Student: The target is a DUF6193 family natural product biosynthesis protein from an unclassified Streptomyces: MAVVAPFLRIWELAEARERGETEAVAVRWRRLREAAARMPDTALHDLVEAAFRQERLRALSPGRSTCRLTFSRRAAPPVRDDLPGAMPVGNGRYRVRFADGRLQELDGAAQAVAVILAALPGDAVPRT

The starting antibody Fv, numbered sequentially along each chain, is: VH: QVQLQQSGPGLVKPSGTLSLTCAVSGASISSNYGWSWVRQSPGRGLEWIGGIKSSGITVYSPSLKSRVTMSVDQPKNQFSLHLTSVTAADTAVYYCARNTYDLLYWGQGTLVTVSS VL: DIQLTQSPSSLSVSVGDRVTITCRASQAIGKELAWYQQKPGKAPKLLLYAARNLESGVPSRFSGSGSGTDFTLTISSLQPEDFATYYCQHSDEQIFFGGGTKVEIK

Structure prediction before any mutation:
Amino acid sequence: MAVVAPFLRIWELAEARERGETEAVAVRWRRLREAAARMPDTALHDLVEAAFRQERLRALSPGRSTCRLTFSRRAAPPVRDDLPGAMPVGNGRYRVRFADGRLQELDGAAQAVAVILAALPGDAVPRT
Amino acid sequence: QVQLQQSGPGLVKPSGTLSLTCAVSGASISSNYGWSWVRQSPGRGLEWIGGIKSSGITVYSPSLKSRVTMSVDQPKNQFSLHLTSVTAADTAVYYCARNTYDLLYWGQGTLVTVSS
Amino acid sequence: DIQLTQSPSSLSVSVGDRVTITCRASQAIGKELAWYQQKPGKAPKLLLYAARNLESGVPSRFSGSGSGTDFTLTISSLQPEDFATYYCQHSDEQIFFGGGTKVEIK
């Protein structure tokens, strides 16, 4: 069985970007949620879904480095490492990394996302 | 039958520009397919360089993005690769290919040697 | 970036043998994996796409399986024309290739 969408995956983000930053951010969220949902370990998927439920985080472009969930103001490079993010660390716990490099461990994805939200700078909205 | 025929110089001086052209027959360049370049060398294996659609939309490998441009010549049914500031590390066999599901149709390959 | 690790890097086999080649992705990629065959001096040739679908004209002795991170290419009964190097490939925002598996005559 062939899936037409995978035929054009490398073009999908570039074409969405031509339609606007909101569209490009939506593509990155969809891809991340799909990838996380297919992992055998649910820890990252729980974090991604908890973040997706938050309007302010949904407006940011998500990223993934191995198991770490990151955020940026734009879907396209260059990516700045100046927004808080998180990664699972086992046993239902998550480590939040703040922009200043501080680390905080929390019990549960919802708690990690709440901490990320509280730490977002007021200007953390995608630029057009 | 869809055929991709490559042309361009096989020898480029260091710091020069590598330029290759791929002529497409049996299909229109302005179809909804992408048109890609891939290179292969003993040190790096197969490496995707980037691609272009007839609309002008490009996607380039991040490691090469600063040195790569691609273009489409719709009247000639051709697409081209330009790689600037080449070094010996850019010595490779270069292939053009059509992006359908994956890379289905490939050109014959062009060995490009970067040497003084 | 996604890394595709193929194993083995080479193997020596006889005509008629069952051959299994693996490709492991550094993160889950669903079924978005293709397999290519390359003979010396030739461009790669697409064998399978979406992990298990045979490209038109590819003999039924070739098959693919896997989902997520672990994928296999199987040749049920190796033929003389199957001695070649095999590559896996995934595409997302870029196109990534595995390092290749050389299948050579014992």

Tutor: Every structure we discuss, and every gain, loss or lack of change, is computed rather than measured.

Student: Light-chain N53, in CDR-L2, has no lasting contact with the target. How does binding shift, if at all, with N53K?

Tutor: It is predicted to shift upward, and this mutant becomes the baseline. The lysine finds no consistent partner either, so the contacts don't explain the gain.

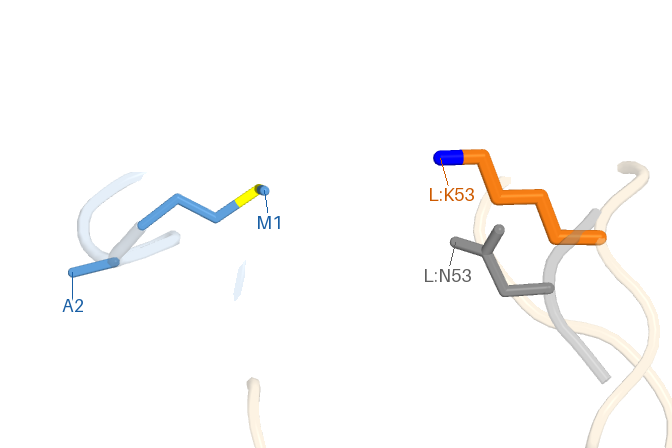
Light-chain N53K is shown with target M1 and A2, with the old side chain gray, the new one orange and target residues blue. In every panel, a dashed line is a polar contact in that particular model; only those that persist from model to model count as bonds in the text.

Student: Heavy-chain Y101, in CDR-H3, rests against target F7. How does Y101W stack up against the baseline?

Tutor: Roughly level in predicted binding, so tyrosine stays. Tryptophan reaches target P6 as well as F7, but the larger ring apparently adds little.

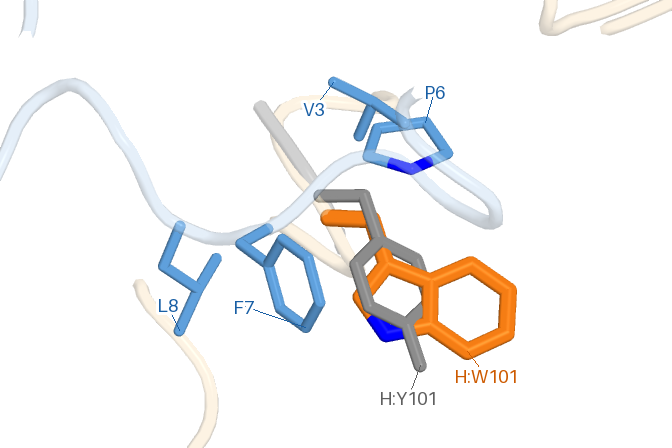
Heavy-chain Y101W is shown with target V3, P6, F7 and L8.

Student: Light-chain E32, in CDR-L1, grazes target P6 and R38. How would E32D change the interaction?

Tutor: It likely wouldn't, by the prediction, so glutamate stays. Aspartate just reaches target R9, while heavy-chain D102 loses target L8 and light-chain E93 loses target L13. Keeping the negative charge may be enough here.

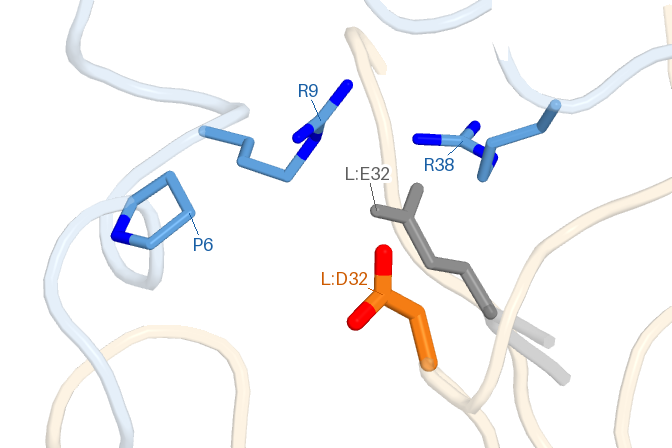
Light-chain E32D is shown with target P6, R9 and R38.

Student: Heavy-chain L103, in CDR-H3, makes no persistent target contact. Is L103S tolerated without loss of affinity?

Tutor: Yes, and predicted affinity even improves greatly, making this the baseline. Serine also stays off the target, but heavy-chain Y101 gains hydrogen bonds to target R9, and heavy-chain V59 meets target I10. Heavy-chain D102 releases target L8 and R9, and heavy-chain I57 leaves target E18. The effect seems indirect: a small polar residue may let the loop settle differently.

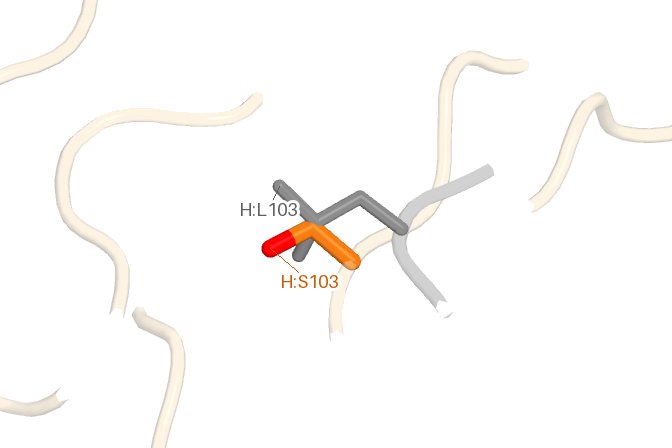
Heavy-chain L103S is shown, with no target residue near enough to draw.

Student: Light-chain I29, in CDR-L1, brushes target A35. Can you tell me whether binding shifts with I29N?

Tutor: Predicted binding shifts downward, so isoleucine stays. Asparagine has no regular target partner, and although heavy-chain Y101 picks up target L8, light-chain Q27 and A28 stop resting against target R64 and A35, respectively. The hydrophobic isoleucine probably braces the loop for its neighbors.

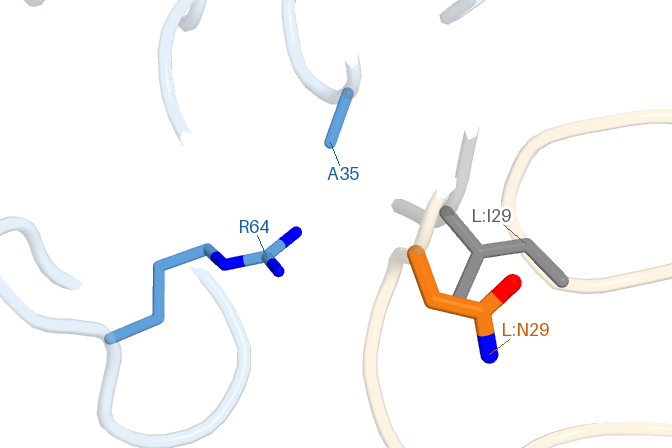
Light-chain I29N is shown with target A35 and R64.

Student: Heavy-chain G34, in CDR-H1, lightly contacts target L8 and W11. How does G34S compare with the baseline?

Tutor: It falls behind in predicted binding and is dropped. Serine lies against target W11 and hydrogen-bonds to it, but the binder shifts position. Despite new contacts elsewhere, heavy-chain K53 loses target L8, while target W11 loses its contact with heavy-chain N99 and its hydrogen bond to the heavy-chain I57 backbone. There may be no room for a side chain.

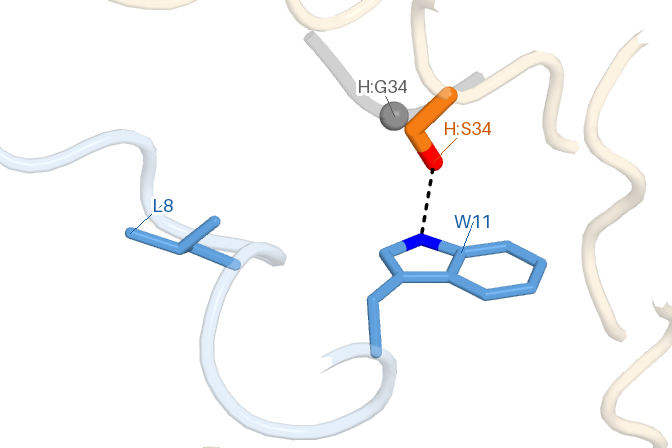
Heavy-chain G34S is shown with target L8 and W11.

Student: At that same glycine beside target L8 and W11, what would heavy-chain G34A do to the interaction?

Tutor: It is predicted to weaken it sharply, so glycine stays. Alanine touches target W11, but the binder shifts again and the same contacts disappear. Even a methyl group seems to crowd this spot or distort the loop, and serine's hydrogen bond may partly offset that cost.

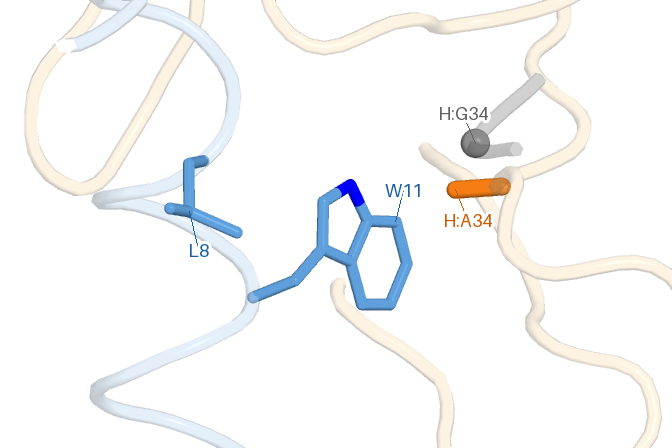
Heavy-chain G34A is shown with target L8 and W11.

Student: Heavy-chain I57, in CDR-H2, lies against target W11 and E15, its backbone hydrogen-bonded to that tryptophan. Is I57L tolerated?

Tutor: Yes, with predicted affinity about unchanged, so the baseline stands. Leucine keeps those contacts and adds target A14 and E18. Either hydrophobic side chain appears to cover this helix adequately.

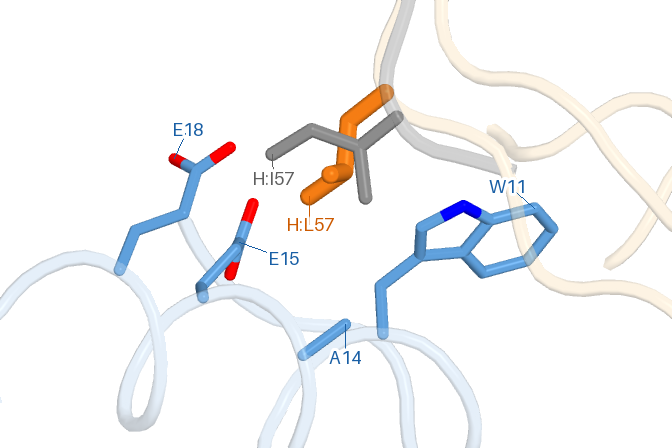
Heavy-chain I57L is shown with target W11, A14, E15 and E18.

Student: Light-chain G30, in CDR-L1, skims target A35 and R38, and light-chain I95, in CDR-L3, sits against target I10. How does binding shift, if at all, with G30Y and I95P together?

Tutor: It shifts far downward in the prediction, and neither is kept. Tyrosine meets target R38, and proline still touches target I10. Light-chain Q27 gains a hydrogen bond to the target R64 backbone, but light-chain K31 and S67 lose contacts with target R38. The bulky ring may displace them, or proline may bend CDR-L3 unfavorably; this mutant cannot separate the two.

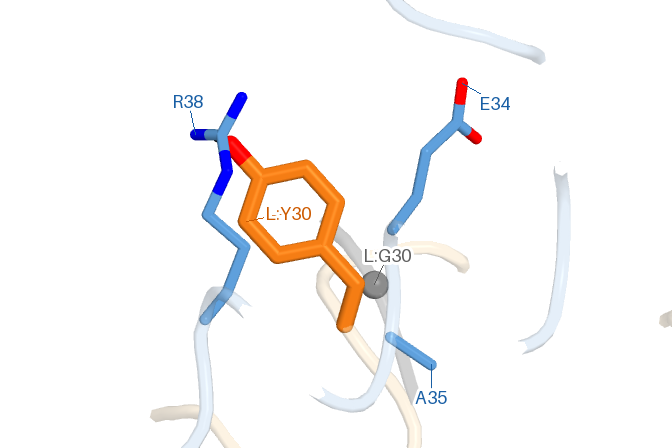
Light-chain G30Y is shown with target E34, A35 and R38.

Student: Light-chain K31, in CDR-L1, touches the similarly charged target R38. Light-chain D92, in CDR-L3, holds target R31 through a salt bridge and a backbone hydrogen bond. How does K31N with D92Y stack up?

Tutor: Ahead in predicted binding, so both join the baseline. Asparagine still touches target R38 and hydrogen-bonds to target R9. Tyrosine gives up the salt bridge but keeps the backbone bond, lies against target R31 and A35, and hydrogen-bonds to the backbone of target R31 and L32. Heavy-chain contacts also rearrange. Less repulsion and a closer fit along the helix could both help, though neither substitution can be credited alone.

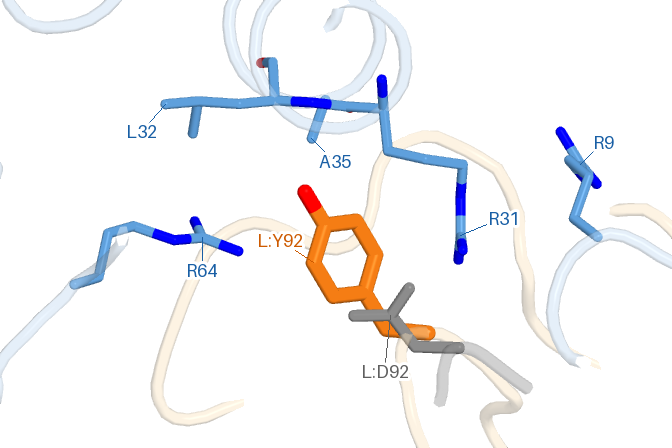
Light-chain D92Y is shown with target R9, R31, L32, A35 and R64.

Student: Light-chain K53 now grazes target V4. How would reverting it with K53N change the interaction?

Tutor: Little change is predicted, so lysine stays. Asparagine again has no lasting target contact. The earlier benefit of lysine may depend on the surrounding sequence.

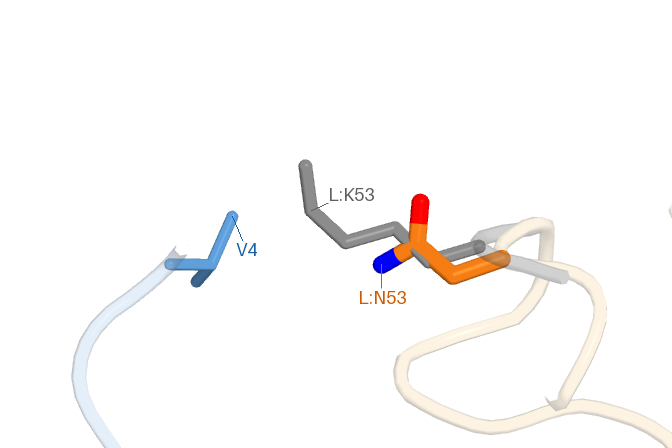
Light-chain K53N is shown with target V4.

Student: Light-chain Q27, in CDR-L1, rests against target R64 and hydrogen-bonds to it. Is Q27E tolerated without losing affinity?

Tutor: Yes, and computed affinity even improves, so it enters the baseline. Glutamate still lies along target R64 but now hydrogen-bonds to the backbone of target T66 and C67. A carboxylate is a good acceptor for backbone NH groups, and the nearby arginine probably favors its charge.

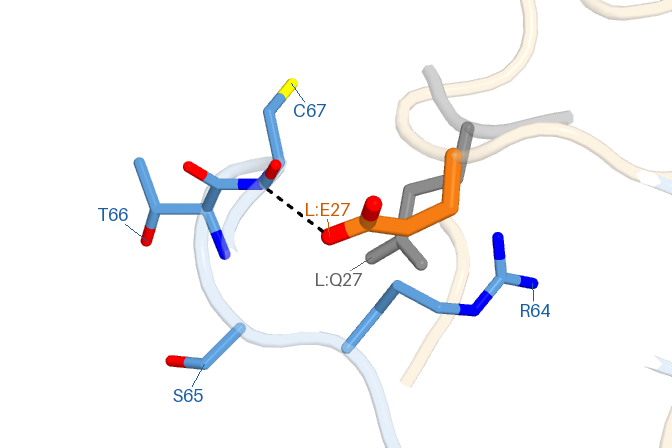
Light-chain Q27E is shown with target R64, S65, T66 and C67.

Student: Light-chain I95 still sits against target I10. Does binding shift with I95D?

Tutor: Predicted binding shifts steeply downward, so isoleucine stays. Aspartate hardly reaches target I10, and light-chain E32 ends up near the similarly charged target E34. Trading a hydrophobic contact for a charge that prefers water is the likely cost.

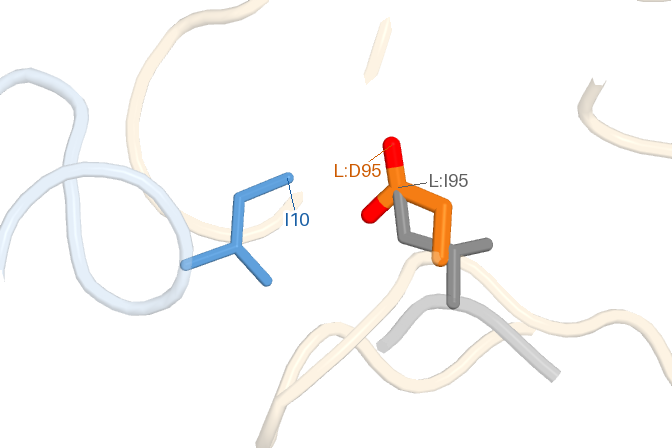
Light-chain I95D is shown with target I10.

Student: Heavy-chain T100, in CDR-H3, brushes target L8. How does T100R fare against the baseline?

Tutor: Roughly level in predicted binding, so threonine stays. Arginine finds no stable target partner. Heavy-chain K53 regains target L8, and heavy-chain I57 recovers its backbone bond to target W11 while losing target A14. The side chain here seems to contribute little.

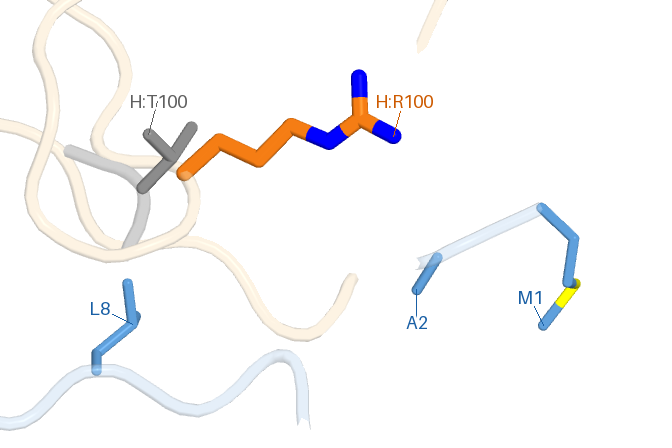
Heavy-chain T100R is shown with target M1, A2 and L8.

Student: Which design comes out best overall?

Tutor: The one carrying heavy-chain L103S and light-chain Q27E, K31N, N53K and D92Y. It is predicted to bind far better than the start, with a confidently modelled interface: VH: QVQLQQSGPGLVKPSGTLSLTCAVSGASISSNYGWSWVRQSPGRGLEWIGGIKSSGITVYSPSLKSRVTMSVDQPKNQFSLHLTSVTAADTAVYYCARNTYDSLYWGQGTLVTVSS VL: DIQLTQSPSSLSVSVGDRVTITCRASEAIGNELAWYQQKPGKAPKLLLYAARKLESGVPSRFSGSGSGTDFTLTISSLQPEDFATYYCQHSYEQIFFGGGTKVEIK

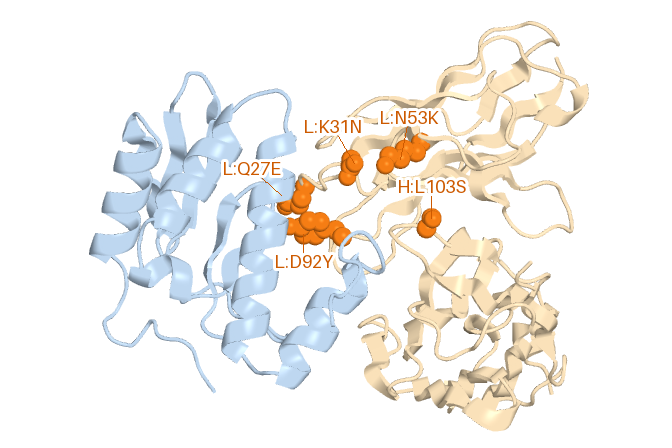
The final complex is shown with the target pale blue, the binder pale orange and side chains that differ from the start as orange spheres.

Student: What does this target want from a binder?

Tutor: The predictions favor hydrophobic cover for target I10, from light-chain I95 and heavy-chain W48, and for the helix beyond it, from heavy-chain V59 and isoleucine or leucine at heavy-chain 57. Either tyrosine or tryptophan at heavy-chain 101 suits target F7. Modelled salt bridges join heavy-chain K53 to target E15, and light-chain E32 and E93 to the target's arginines.

They also favor glutamate at light-chain 27 for the backbone of target T66 and C67, neutral asparagine at light-chain 31 paired with tyrosine at 92, and serine over leucine at heavy-chain 103. They disfavor adding a side chain at heavy-chain G34, making light-chain I29 polar or I95 acidic, and combining light-chain G30Y with I95P.